The target is a kinesin light chain sequence from Rotaria: MGDYSKALEFYQKALKIYEISRPPNHPELAGSYNNIGSVYNNMGDYSKALEFYQKALKIDEISQPSTHPDLATSYNNIGDVYNSMGDYSKALEFHQKALKIRENALPPNHHDFAQSYNNIGMVYSGKGDYSKALSFLEKALVIFQKSLAPNHLHIKMVTNSIDDVKKKM

The starting design is a 66-residue minibinder: PSEEERRYRDRLFSEVDRAIQRAIELLAFLHATEGSGSNEAERRAAREQLEAEFAELQRLLEELEQ

The site is a largely helical surface that mixes aromatic side chains with small and polar ones. At the start, the binder's first helix runs past target Tyr4, Tyr11, Tyr18 and Asn35, and binder Asp10 forms a salt bridge with Arg22 in a target loop. The second helix lays Phe54, Leu57, Gln58 and Leu61 against target Phe10.

All structures and binding changes here are computed by prediction, not measured. Each candidate carries one or more substitutions in the binder and is compared with the reference, the best design up to that point.

## Candidate 1: Gln21His

The Gln21His variant's predicted affinity stays level with the reference, which remains the starting design. In the first helix, Gln21 packs against target Asn35 and hydrogen-bonds to it, whereas histidine only grazes it. That bond seems to contribute little, perhaps because water can satisfy the same polar groups.

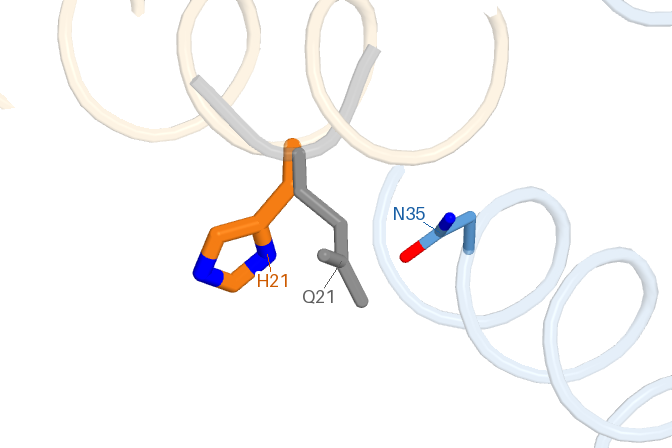
Gln21His beside target Asn35, with the old side chain in gray, the new one in orange and the target in blue. These views use one predicted model apiece and draw its polar contacts as dashes; the text counts only contacts that most of the models share.

## Candidate 2: Ala23Ser

The computed change in binding for Ala23Ser is a large increase, and this candidate becomes the reference. Ala23, in the first helix, has no stable contact, but serine's hydroxyl forms a hydrogen bond with target Tyr11. Along the helix, binder Asp17 gains a hydrogen bond to target Tyr18, though it also nears the like charge of target Glu28, and binder Val16 loses its packing. A small polar group appears to both engage Tyr11 and adjust how the helix sits.

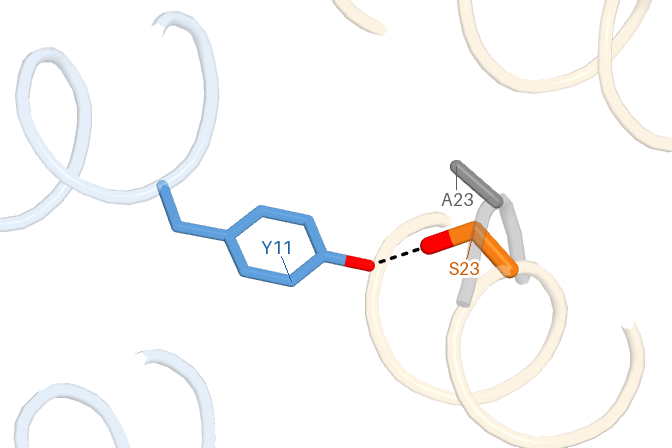
Ala23Ser beside target Tyr11.

## Candidate 3: Val16Glu, Phe29Trp and Phe54Tyr

Introduced together, Val16Glu, Phe29Trp and Phe54Tyr are a large predicted setback for binding. In the first helix, Glu16 packs against target Ala14, which valine only brushes, while Trp29 gives up phenylalanine's hydrophobic contact with target Leu153 and Met157. In the second, Tyr54 keeps target Lys6 and Phe10 but loses Ala7. The bond from binder Ser23 to target Tyr11 also disappears. The bulkier rings may fit poorly, but no single substitution can be blamed.

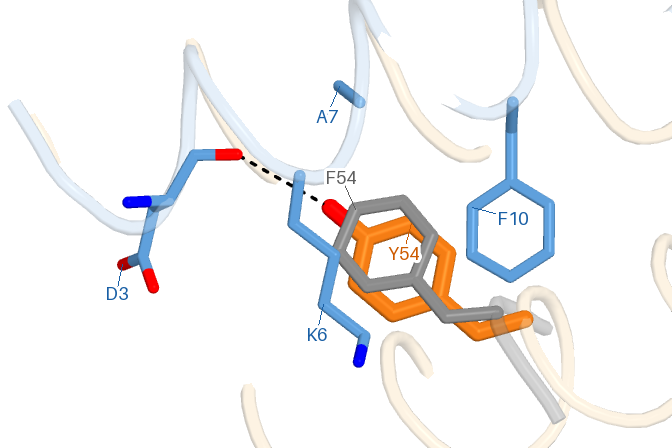
Phe54Tyr with target Asp3, Lys6, Ala7 and Phe10.

## Candidate 4: Phe13Ile

Predicted affinity for Phe13Ile shows no real departure from the reference, which is retained. Early in the first helix, Phe13 lies against target Ile17, Tyr18, Ser21 and Arg22, and isoleucine keeps all but Ser21. An aliphatic side chain evidently covers this patch about as well as a ring.

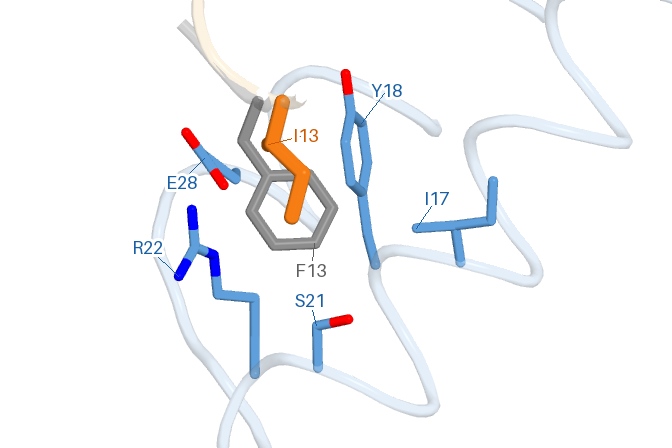
Phe13Ile with target Ile17, Tyr18, Ser21 and Arg22.

## Candidate 5: Leu50Phe, Phe54Pro and Glu65Ile

The variant with Leu50Phe, Phe54Pro and Glu65Ile is expected to bind the target far worse. In the reference, these second-helix positions meet target Asp3, the patch around Phe10, and Lys13 and Ile17, respectively. The variant cannot be placed reliably on the target, so its contacts are unknown. Proline is a plausible suspect, since it removes the ring and lacks the backbone NH that a helix needs, but its effect is not isolated.

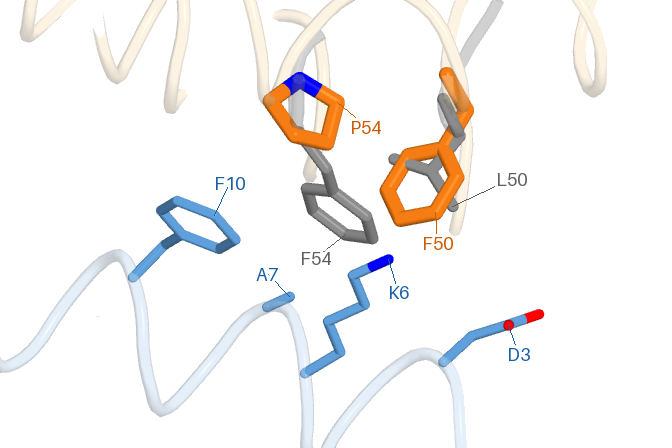
Phe54Pro and Leu50Phe with target Asp3, Lys6, Ala7 and Phe10.

## Candidate 6: Ile20Leu and Glu25His

With Ile20Leu and Glu25His, both in the first helix, predicted affinity sinks far below the reference. Ile20 packs against target Tyr11 and Asn35, whereas leucine meets Phe10 and Tyr11. His25 loses glutamate's faint contact with target Leu153. The binder shifts, and its Asp17 no longer bonds to target Tyr18. Leucine branches farther from the backbone than isoleucine and may displace the helix, although this pair cannot establish that.

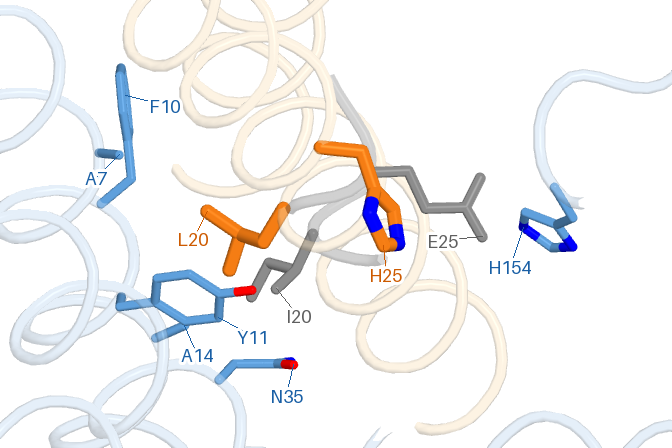
Ile20Leu and Glu25His with target Phe10, Tyr11, Asn35 and His154.

## Candidate 7: Leu27Ala

For Leu27Ala, the computed change in binding is a large decrease. Leu27, late in the first helix, packs against target Asp3 and Tyr4, and alanine reaches only Tyr4. Binder Ser23 also loses its bond to target Tyr11, and binder His31 its packing against target Asn42. Leucine's bulk probably supports this stretch of helix in a position that lets its neighbours make their contacts.

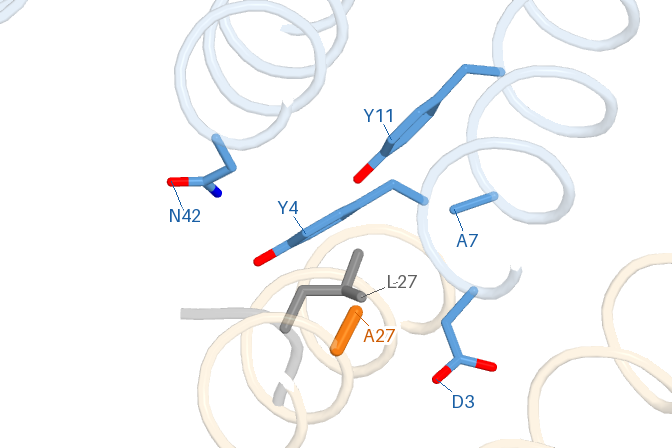
Leu27Ala with target Asp3, Tyr4, Tyr11 and Asn42.

## Candidate 8: Glu25Ile

Introduced into this binder, Glu25Ile is predicted to be a neutral change, and it is not kept. Isoleucine packs against target Leu153 and His154, where glutamate only skims Leu153. The added contact brings no evident benefit, perhaps because it lies at the rim of the interface.

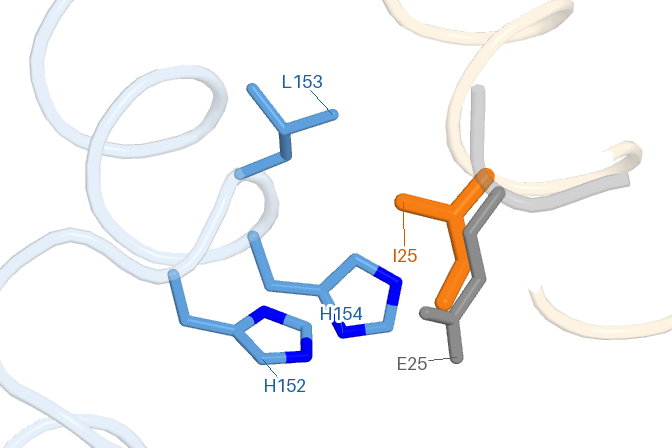
Glu25Ile with target His152, Leu153 and His154.

## Candidate 9: Asp17Glu and Phe54His

Predicted affinity for Asp17Glu with Phe54His declines from the reference. The longer Glu17 loses aspartate's hydrogen bond to target Tyr18, although it also escapes the like charge of target Glu28. His54 keeps phenylalanine's partners, target Lys6, Ala7 and Phe10, but offers them a smaller, more polar ring. Either the missing bond or poorer hydrophobic packing could account for the decline.

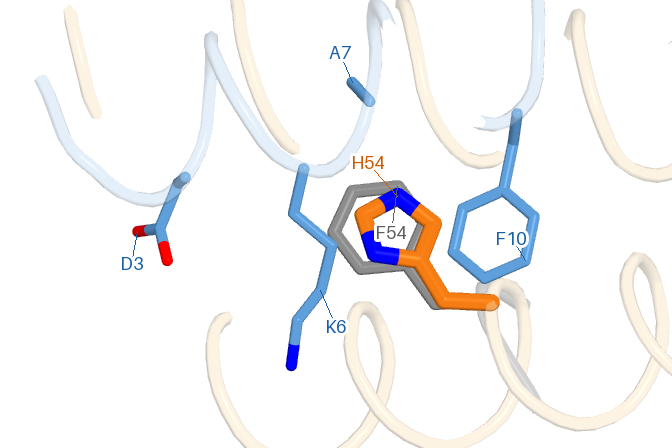
Phe54His with target Asp3, Lys6, Ala7 and Phe10.

## Candidate 10: Ser23Thr

The Ser23Thr variant is expected to bind about as well as the reference, so serine stays. Threonine preserves the hydrogen bond to target Tyr11. Its hydroxyl sits at the same distance from the backbone, and there appears to be room for the extra methyl group.

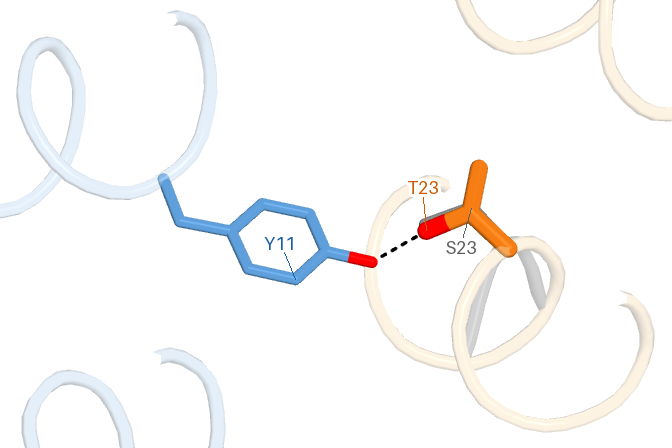
Ser23Thr beside target Tyr11.

## Candidate 11: Phe54Gln

The Phe54Gln variant's predicted affinity falls far below the reference. Glutamine still touches target Phe10 but loses Lys6 and Ala7. The disturbance spreads, parting binder Ser23, His31 and Leu50 from target Tyr11, Asn42 and Asp3, respectively. This lone substitution suggests that the broad, nonpolar ring helps seat both helices, a reading consistent with the poor predictions for the combinations containing Tyr54, Pro54 or His54.

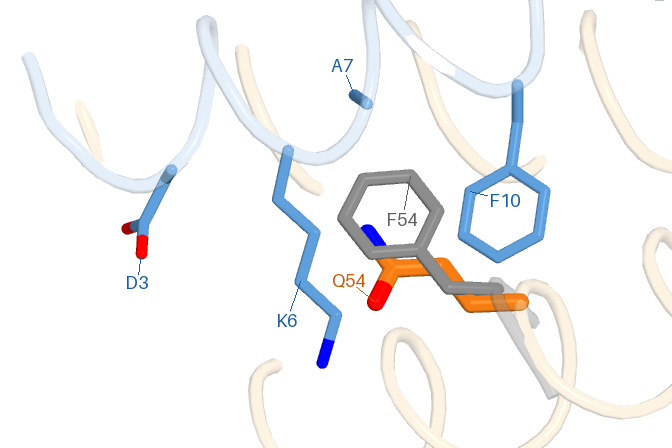
Phe54Gln with target Asp3, Lys6, Ala7 and Phe10.

## Candidate 12: Glu25Ala

Computed binding is essentially unchanged by Glu25Ala, and the reference stands. Alanine makes no lasting contact, and binder Phe29 slips off target Leu153 without apparent cost. Since glutamate, isoleucine and alanine all serve at position 25, suspicion in candidate 6 falls mainly on Ile20Leu.

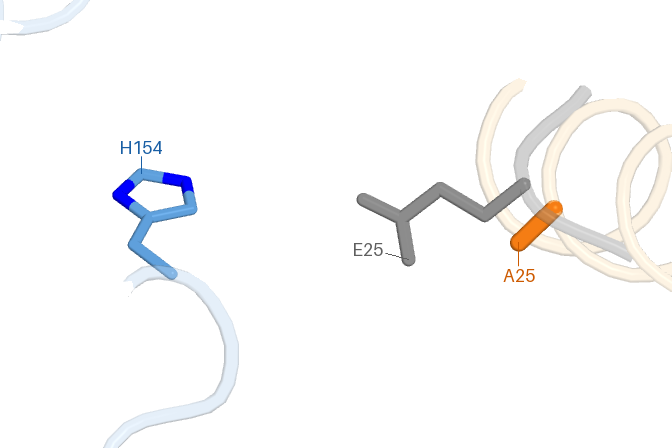
Glu25Ala near target His154.

## Candidate 13: Phe13Met, His31Lys and Leu61Phe

Introduced together, Phe13Met, His31Lys and Leu61Phe are a predicted improvement for binding, and all enter the reference. Met13 keeps target Ile17 and Tyr18 and trades Ser21 and Arg22 for Ala14. Near the end of the first helix, Lys31 replaces histidine's hydrogen bond to target Tyr4 with one to the backbone of target Asn42. In the second helix, Phe61 adds target Ile17 to leucine's partners, Phe10, Lys13 and Ala14. Fuller coverage of this hydrophobic patch is a reasonable explanation, but the credit belongs to the set.

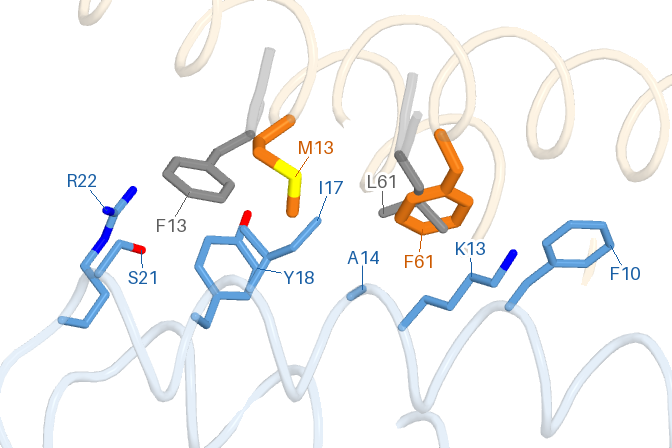
Leu61Phe and Phe13Met with target Phe10, Lys13, Ala14, Ile17 and Tyr18.

## Candidate 14: Ile20Ser

Predicted affinity for Ile20Ser does not depart appreciably from the new reference, and isoleucine is retained. Serine stays against target Tyr11 and gains a backbone hydrogen bond with it. Packing against target Asn35 is lost, as is binder Gln21's bond to that residue. Position 20 apparently does not require hydrophobic bulk, though the new bond may offset some loss.

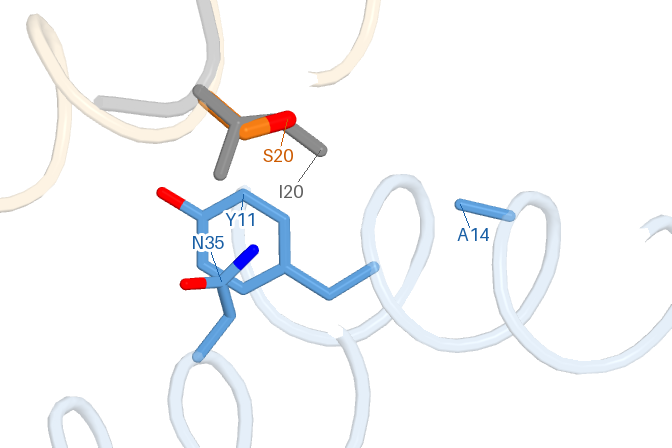
Ile20Ser with target Tyr11, Ala14 and Asn35.

## Candidate 15: Ser38Arg and Asn39Phe

The variant with Ser38Arg and Asn39Phe is expected to bind the target better, and it becomes the reference. Both positions lie in the loop between the helices, where serine has no stable contact and asparagine only brushes target Asn160. Arg38 hydrogen-bonds to Asn160 and forms a salt bridge with target Asp164, although target Lys167 places a like charge nearby. Phe39 packs against target Lys156 and Asn160. The loop thus extends the interface, though the share of each substitution is unresolved here.

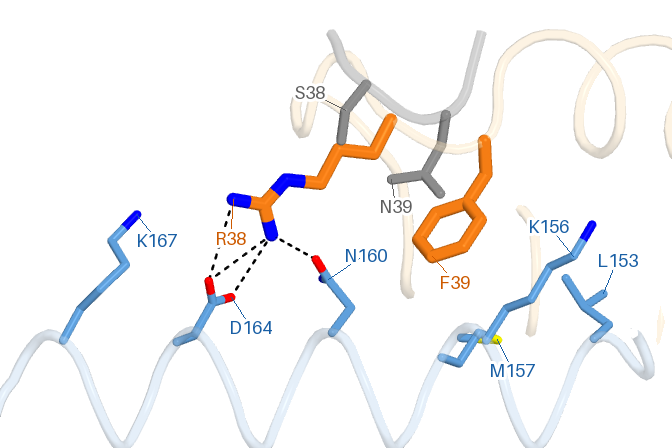
Ser38Arg and Asn39Phe with target Lys156, Asn160, Asp164 and Lys167.

## Candidate 16: Ile20Leu

The computed change in binding for Ile20Leu alone is a large decrease. Leucine again leaves target Asn35 for Phe10 while staying against Tyr11. Despite new backbone hydrogen bonds involving Tyr11, binder Asp10, Gln21 and Ser23 lose their polar links to target Arg22, Asn35 and Tyr11, respectively. Because the smaller serine is tolerated, the likely problem is leucine's shape, which seems to push the helix out of position.

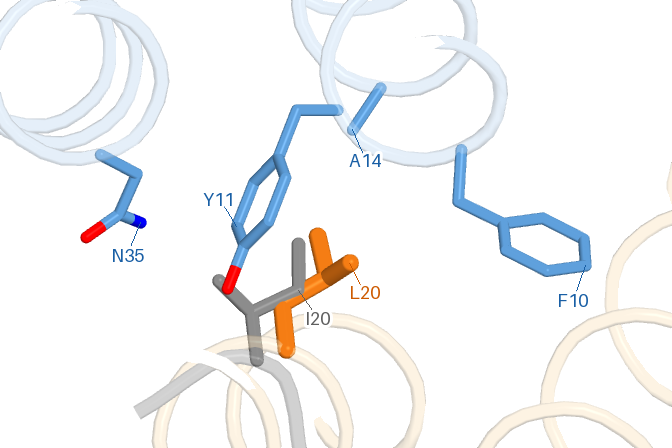
Ile20Leu with target Phe10, Tyr11, Ala14 and Asn35.

## Candidate 17: Phe39Gly

Introduced into this binder, Phe39Gly is a predicted setback for binding. Glycine makes no persistent contact where the ring packs against target Lys156 and Asn160. This supports a real contribution from Phe39, since a ring can lie along the hydrocarbon portion of a lysine. Glycine may also make the loop more flexible.

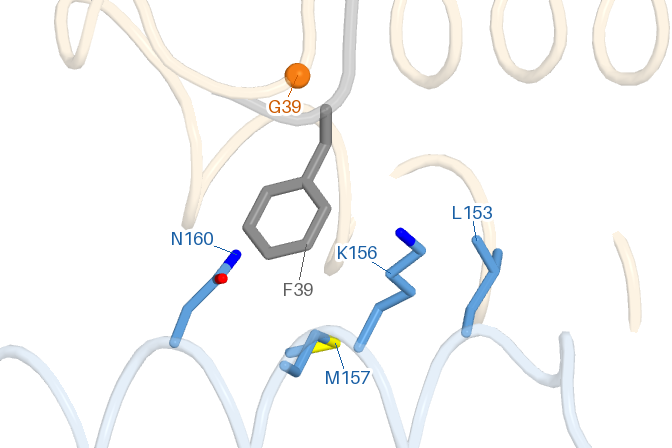
Phe39Gly with target Leu153, Lys156, Met157 and Asn160.

## Candidate 18: Ser23His

Predicted affinity for Ser23His declines from the reference. Histidine still hydrogen-bonds to target Tyr11 and adds packing against target Ala7, so the contacts alone do not explain the result. Set beside serine and threonine, the ring may be too large to make that bond with favorable geometry.

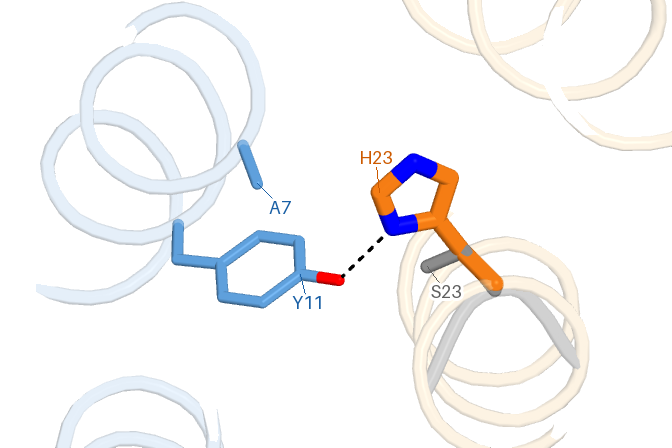
Ser23His with target Ala7 and Tyr11.

## Candidate 19: Arg38Ala and Leu50Val

The variant with Arg38Ala and Leu50Val is expected to bind about as well as the reference, and neither substitution is kept. Ala38 gives up the bond to target Asn160 and the salt bridge with Asp164, but also sheds the like charge near Lys167. Val50 barely reaches target Asp3, against which leucine packs, and binder Leu27 loses contact with target Tyr4. Unless the substitutions compensate for each other, Arg38 adds little, which points to Phe39 as the more useful loop residue.

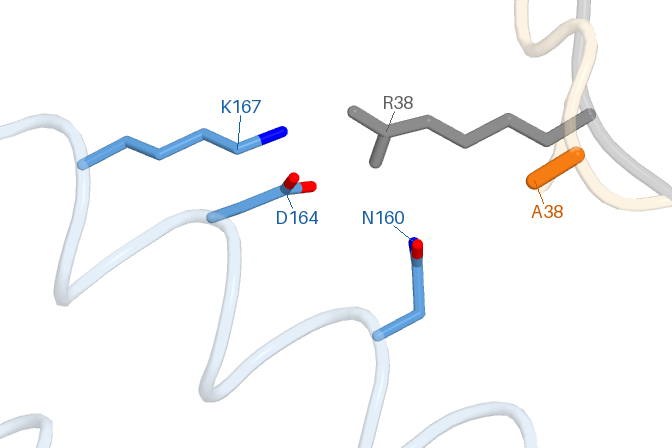
Arg38Ala with target Asn160, Asp164 and Lys167.

## The final design

The best design overall is candidate 15, which carries Phe13Met, Ala23Ser, His31Lys, Ser38Arg, Asn39Phe and Leu61Phe. Its interface is modelled with confidence, and it is predicted to bind far better than the starting design.

Its sequence is: PSEEERRYRDRLMSEVDRAIQRSIELLAFLKATEGSGRFEAERRAAREQLEAEFAELQRLFEELEQ

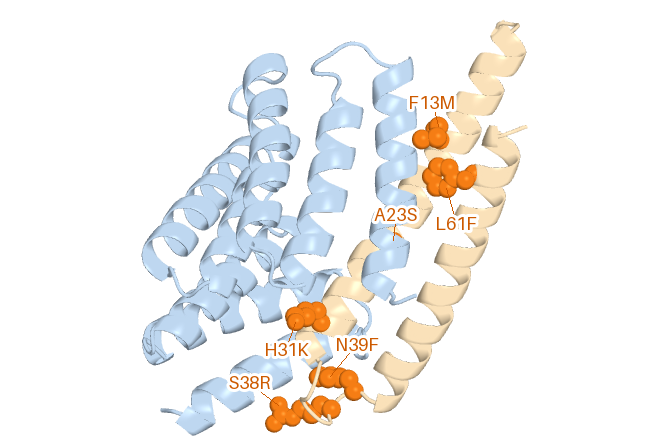
The whole final complex, with the target in pale blue, the binder in pale orange and the side chains that differ from the start as orange spheres.

## What this target wants

The predictions favor a small hydroxyl side chain, serine or threonine, at binder position 23 to hydrogen-bond with target Tyr11. Around it, they favor hydrophobic support from binder Leu27 near target Tyr4, binder Phe54 over target Lys6, Ala7 and Phe10, and binder Phe39 against target Lys156 and Asn160. Binder Met13, Lys31 and Phe61 are favored as a group, with Met13 and Phe61 covering target Ala14 and Ile17.

Elsewhere there is latitude. Binder position 20 accepts isoleucine or serine, position 25 accepts charged or nonpolar residues, and the polar contacts of binder Gln21 and Arg38 appear dispensable. The predictions argue against leucine at binder position 20, histidine at 23, truncation at 27 or 39, and a polar replacement for Phe54. Above all, they favor side chains that leave the first helix well seated against target Tyr11, since added contacts elsewhere do not make up for displacing it.